# Editing a minibinder against a toluene tolerance protein

The surface this binder covered on the toluene tolerance protein of a Porticoccaceae bacterium ran across several helices, a sheet of strands and the loops nearby. It mixed aromatic and aliphatic side chains with charged patches. The binder was a 94-residue minibinder with three helices.

Target sequence: MVKKKIKNLLRAKVIFCCSLAFLITPSLQGAEIKTESFRQNPFESVDKMTEQLLDIIEIYKSDYPDNEDAYFSSLNQLMGDFVDFNFVARRVMGKYHSNISPEQRKDFIDVFRRGLIESYGRGLMAYSNESITIVNRQEVKSLKRIIVKQEIRDSVSTFPLQYLLFKKKTDQTWVIVNVSLNGINLTKTFGSQFQNSMKRYSGDLNKVIQDWL

Starting binder: SAFDLSDDELEEIISQLFLLLFFFARFMRRARRGGSRRARMIALKLFRLLLRLLFRLVDMRRRRRGSMSDDQLAQEYFDDYNEYEDFEDEYDDD

A model of the two together, with the target as the first chain:
Amino acid sequence: MVKKKIKNLLRAKVIFCCSLAFLITPSLQGAEIKTESFRQNPFESVDKMTEQLLDIIEIYKSDYPDNEDAYFSSLNQLMGDFVDFNFVARRVMGKYHSNISPEQRKDFIDVFRRGLIESYGRGLMAYSNESITIVNRQEVKSLKRIIVKQEIRDSVSTFPLQYLLFKKKTDQTWVIVNVSLNGINLTKTFGSQFQNSMKRYSGDLNKVIQDWL
Amino acid sequence: SAFDLSDDELEEIISQLFLLLFFFARFMRRARRGGSRRARMIALKLFRLLLRLLFRLVDMRRRRRGSMSDDQLAQEYFDDYNEYEDFEDEYDDD
């Protein structure tokens, strides 16, 4: 009786595992085989990022801000696929970068990225009635750098948002390396703030990191 | 609406408000640490009001300056990146 019961439990586990593998394999194989073609075009990359950002907002909107940590985690995961945060943070550290240890660089990159995700995520969630369109769509040709211009519209205002994208040598994908809101340049603004904070703390990067958020 | 703001004053207010919103995380963490849902909703309402103020100020600046063409925006960015020190390892120059 016990031996038969154990055999039946073992057979059920094998059938369940095979069923899960069967369901998972087509999805994993499809994801692994396909190069995501939108990554080869800077306008399609921004379109895809925008689509996925709006999907995340829709998922989290009804329970916001109670679900804030999960919302920011989803944004951080998404934005890691589209933004080169190492390059952005390097530009922010500016002249101090070469004199900062690799461990301290990582610590600043982490706090800087978290700050961007939280601020951008709060802004996106607060701006619930927007229409978002690309207004400078064009042929890319042989360009290695390009501006993608979006306009975010509500009932009373239009806000241009510009992404600077660079083309990677290694895989020819396009990634975001800076953002501007009609003259507010992200890396310039935070570069100035970083330099001012470094001066305030007499070059003590640990204090700069602690005070960053 | 701000009366009698110079272009320089408008730029300074925009930059300070943008930075305030970016570092708003401390205010939100304090409201969360207090454990009150009402305090967090008030903080979110304040964030939304400040964000709308920022957008109004940016729109006012745009009306004063006019629109930039895409070519002007691209040139402004690439002038900013003329100091490219490390990106050649990962990105091509044109």

All structures and binding effects here were computed, not measured. Each trial made one edit to the running best, which at first was the starting binder.

## Trial 1: Y81L

Y81, in the binder's third helix, lay against target F87, R91 and L164 and hydrogen-bonded to N178 and the V177 backbone. With leucine there, binding held steady in the model, and the edit was set aside. L81 kept L164 and made a backbone hydrogen bond to R145, so the tyrosine's polar contacts appeared dispensable.

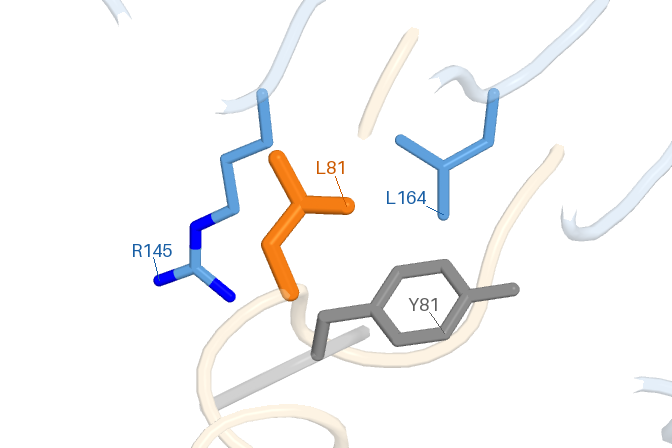
Y81L by target R145 and L164, with the old binder laid onto the new pose (old side chain gray, new orange, target residues blue). Here and below, any dashes link polar atoms that lie close in one sampled model; the text follows the consensus of the predictions, so the two can differ.

## Trial 2: Y84F

Binder Y84, a turn further along, only grazed target F166. The predicted verdict on Y84F was neutral, and it was not kept. The phenylalanine settled against F166, a natural aromatic pairing, but binder Y81 lost its hydrogen bond to target N178.

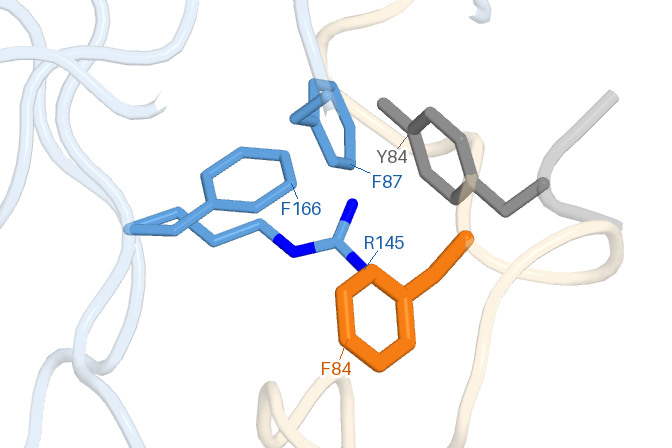
Y84F with target F87, R145 and F166.

## Trial 3: F87V

The binder's F87, also in helix 3, rested on the target's own F87. With F87V, the binder was expected to bind about as tightly, so phenylalanine stayed. Valine still reached the target ring, suggesting that a smaller hydrophobic group was enough.

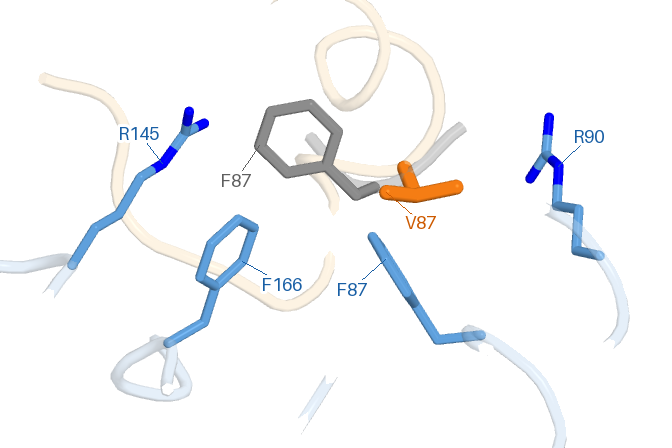
F87V among target F87, R90, R145 and F166.

## Trial 4: D80E

Binder D80, in helix 3, formed a salt bridge with target K188, a hydrogen bond with N185 and a backbone hydrogen bond with R91. With D80E, predicted affinity stayed about where it was, and the edit was dropped. The longer glutamate merely brushed R91 and N185. Those exposed polar bonds may have been worth little in competition with water.

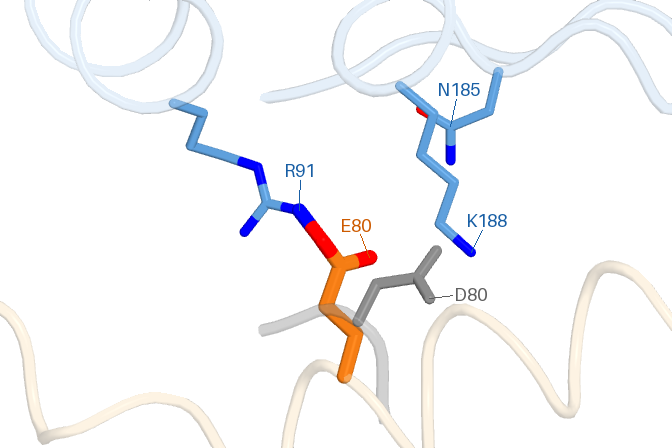
D80E near target R91, N185 and K188.

## Trial 5: Y77F

Y77, in binder helix 3, sat on target strand residues I147, Q162 and S180. Modelled binding stayed put with Y77F, which was not carried forward. The ring kept I147 and S180 and added L164, N178 and N185, so the hydroxyl seemed unnecessary.

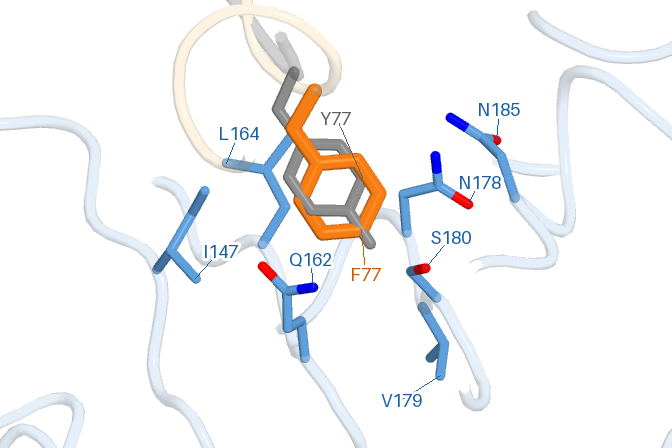
Y77F among target I147, Q162, L164, N178, S180 and N185.

## Trial 6: D70G

Binder D70, near the start of helix 3, made only glancing contact with target N136 and K149. Once glycine was in the sequence, predicted affinity was lower, and the edit was rejected. The binder could no longer be placed reliably, leaving no contacts to interpret. Glycine's flexibility may have loosened the helix.

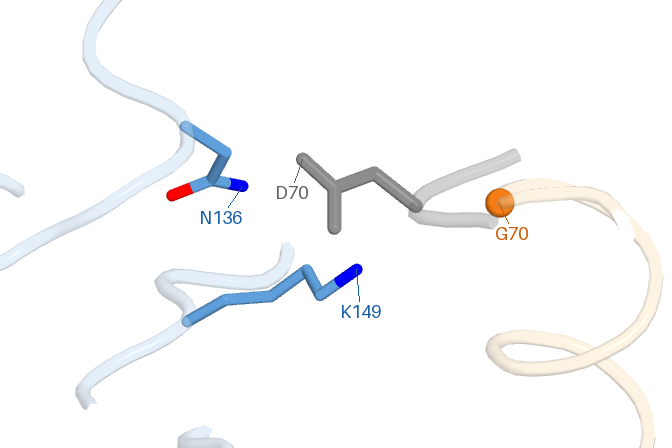
D70G with target N136 and K149.

## Trial 7: D70L

The same aspartate, at the fringe of target N136 and K149, next became leucine. Binding held steady in the model, and D70 remained. L70 leaned on target I147. Since a helix-friendly hydrophobic residue was tolerated, glycine's cost probably came from flexibility or the missing side chain more than from lost charge.

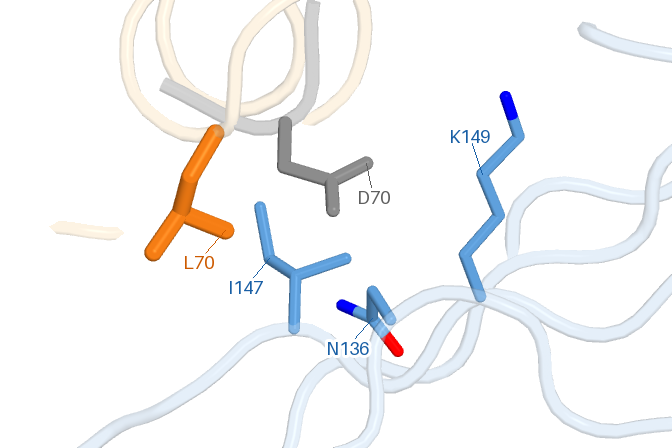
D70L beside target N136, I147 and K149.

## Trial 8: Y77E

This edit put an acid in place of the binder ring lying over target I147, Q162 and S180. The computed verdict was neutral, and tyrosine stayed. E77 formed a salt bridge with target R91 and hydrogen bonds with N178, N185 and T187. With phenylalanine also tolerated, this position seemed able to use either ring packing or nearby polar partners.

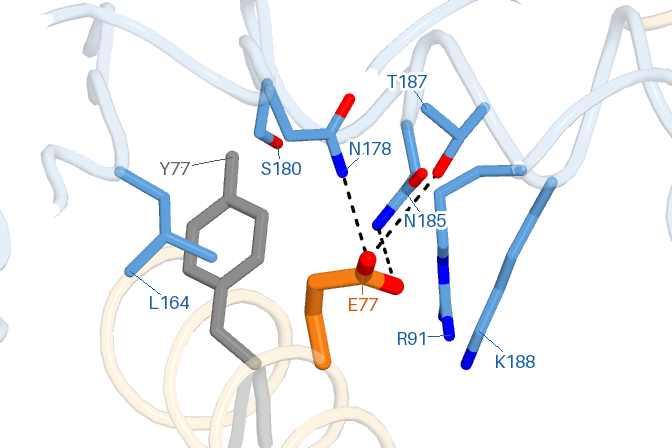
Y77E with target R91, N178, N185 and T187.

## Trial 9: R29W

R29, in the binder's first helix, formed a salt bridge with target E118. With R29W, the binder was expected to bind less tightly, and the edit was discarded. The model found no trustworthy arrangement for the complex. Tryptophan could not replace the charge pairing, and its rigid bulk plausibly suited this charged patch poorly.

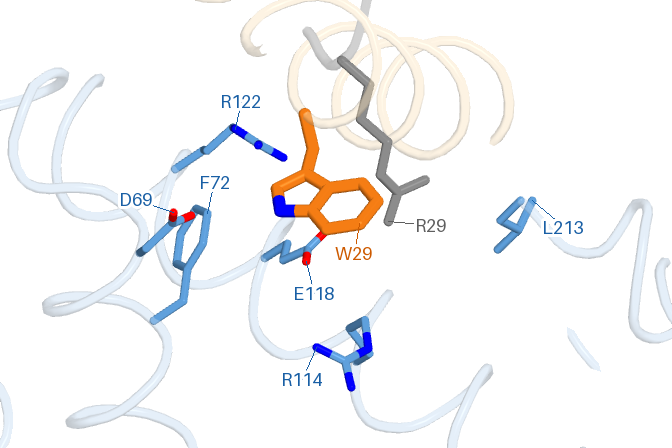
R29W near target D69, R114, E118 and R122.

## Trial 10: R62F

R62, in the binder's second helix, hydrogen-bonded to the backbone of target T158. With R62F, predicted affinity rose, and this design became the running best. F62 lay against target T158, P160 and N182, while binder V58 also reached P160. Aromatic rings sit well against proline, and covering this strand surface probably paid more than a flexible arginine's hydrogen bond.

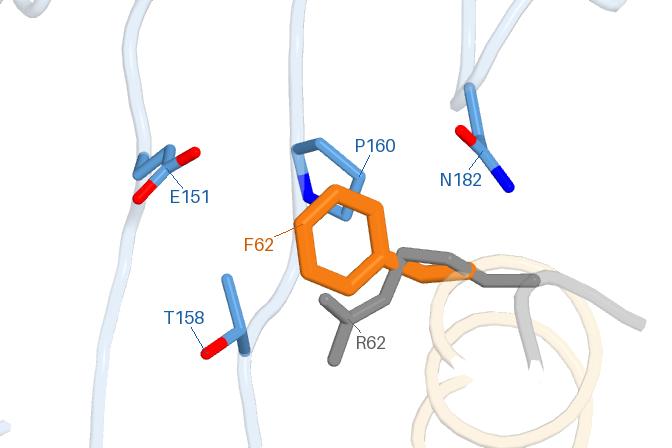
R62F with target E151, T158, P160 and N182.

## Trial 11: L51F

Binder L51, in helix 2, touched G123 on a target helix. Modelled binding went up with L51F, which joined R62F in the running best. F51 still touched just G123, but glycine leaves a shallow hollow that a flat ring may cover better. Helix 1 also gained contacts, including binder R26 with target W212, so the benefit may not have been purely local.

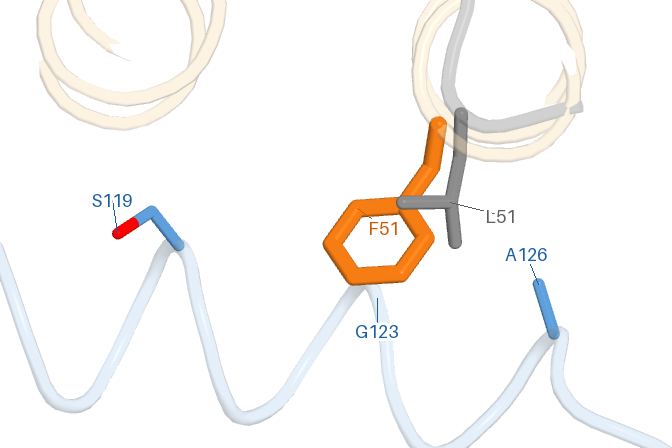
L51F with target S119, G123 and A126.

## Trial 12: Y91F

Y91, near the end of binder helix 3, hydrogen-bonded to target D84 and nestled among F87, F166, K167, K168 and V175. Once Y91F was in the sequence, predicted affinity was higher, and the edit was carried forward. Surprisingly, F91 had no lasting contact with the target. Binder E76 gained a hydrogen bond to target N185, and binder Y77 and D80 met N178 and R91, respectively. The helix may have reseated, but other contacts disappeared, and these changes did not clearly explain the gain.

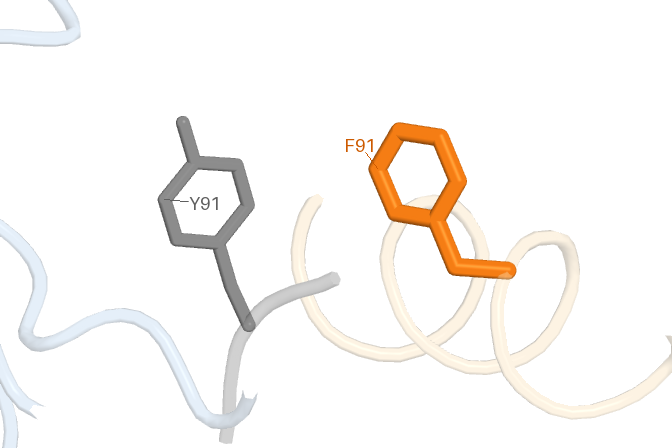
Y91F with the old binder laid onto the new pose and no target residue near enough to draw.

## Trial 13: D59N

Binder D59, in helix 2, touched target S157 and hydrogen-bonded to the T158 backbone. With asparagine, binding held steady in the model, and the running best was unchanged. N59 preserved both interactions, suggesting that they did not need a negative charge.

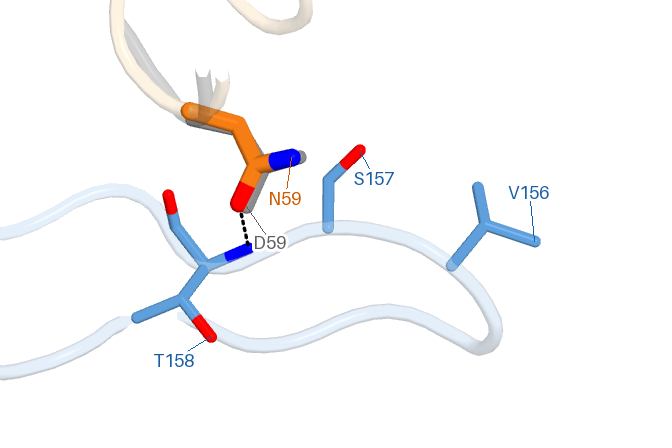
D59N beside target V156, S157 and T158.

## Trial 14: F18A

F18, in binder helix 1, sat among target Y120, L181, L186 and F190. The predicted verdict on F18A was neutral, and it was not adopted. Alanine scarcely reached L186 and F190. Removing a ring from such hydrophobic surroundings would usually be costly, and the contacts did not show why it was tolerated.

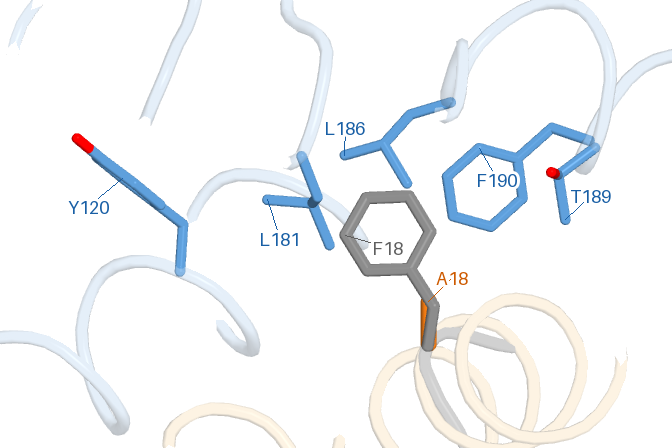
F18A among target Y120, L181, L186, T189 and F190.

## Trial 15: A74D

Binder A74, in helix 3, lightly touched target I147. With A74D, the binder was expected to bind about as tightly, so alanine stayed. The binder shifted, and D74 made a backbone hydrogen bond with target R145, while binder M68 lost its contacts with K149 and G183. The gains and losses may have cancelled.

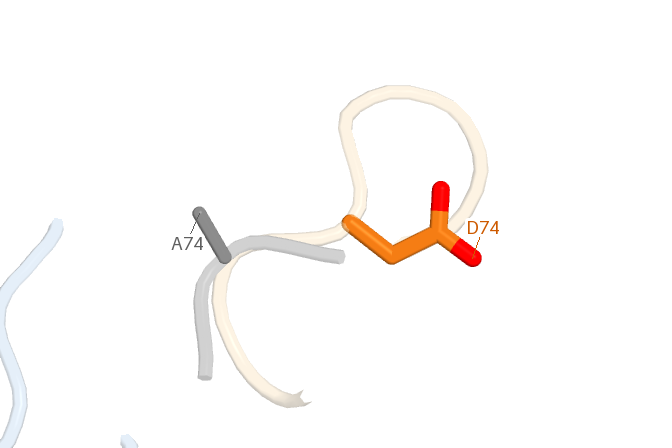
A74D with the old binder laid onto the new pose and no target residue within drawing range.

## The final design

The best design overall came from trial 12 and carried R62F, L51F and Y91F. It was predicted to bind far better than the start, with a confidently modelled interface.

Final binder: SAFDLSDDELEEIISQLFLLLFFFARFMRRARRGGSRRARMIALKLFRLLFRLLFRLVDMRFRRRGSMSDDQLAQEYFDDYNEYEDFEDEFDDD

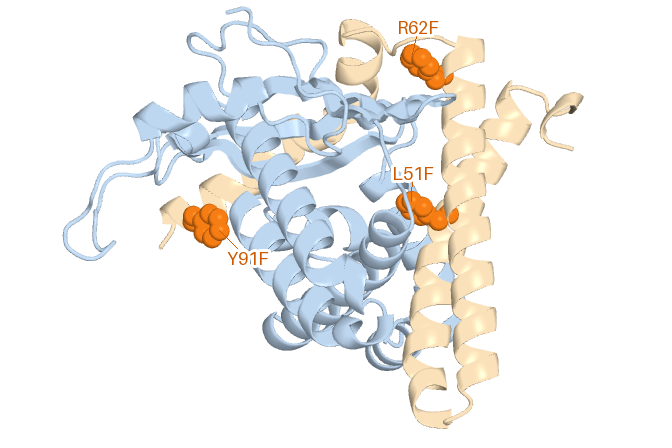
The final complex, with the target pale blue, the binder pale orange and the side chains changed from the start as orange spheres.

## What this target wants

The predictions favored aromatic side chains on helix 2: phenylalanine at binder position 51 over target G123, and at 62 against T158 and P160. Position 59, between them, accepted either aspartate or asparagine for its bond to the target backbone.

On helix 1, binder L19, F22 and F23 covered a largely hydrophobic surface including target F112, L116, F190 and W212, while binder R26 paired with target D211. These positions went untested, and the tolerance of F18A showed that a well-packed residue need not be essential. At binder position 29, facing target E118, the predictions favored arginine over tryptophan.

Helix 3 lay across the target's strands and was permissive, accepting alternatives at 74, 77, 80, 81, 84 and 87 without a predicted gain. At 91, the predictions preferred phenylalanine to tyrosine, despite the lost contacts. The choices they argued against were glycine at 70 and tryptophan at 29, and they gave little reason to pursue extra polar contacts for their own sake.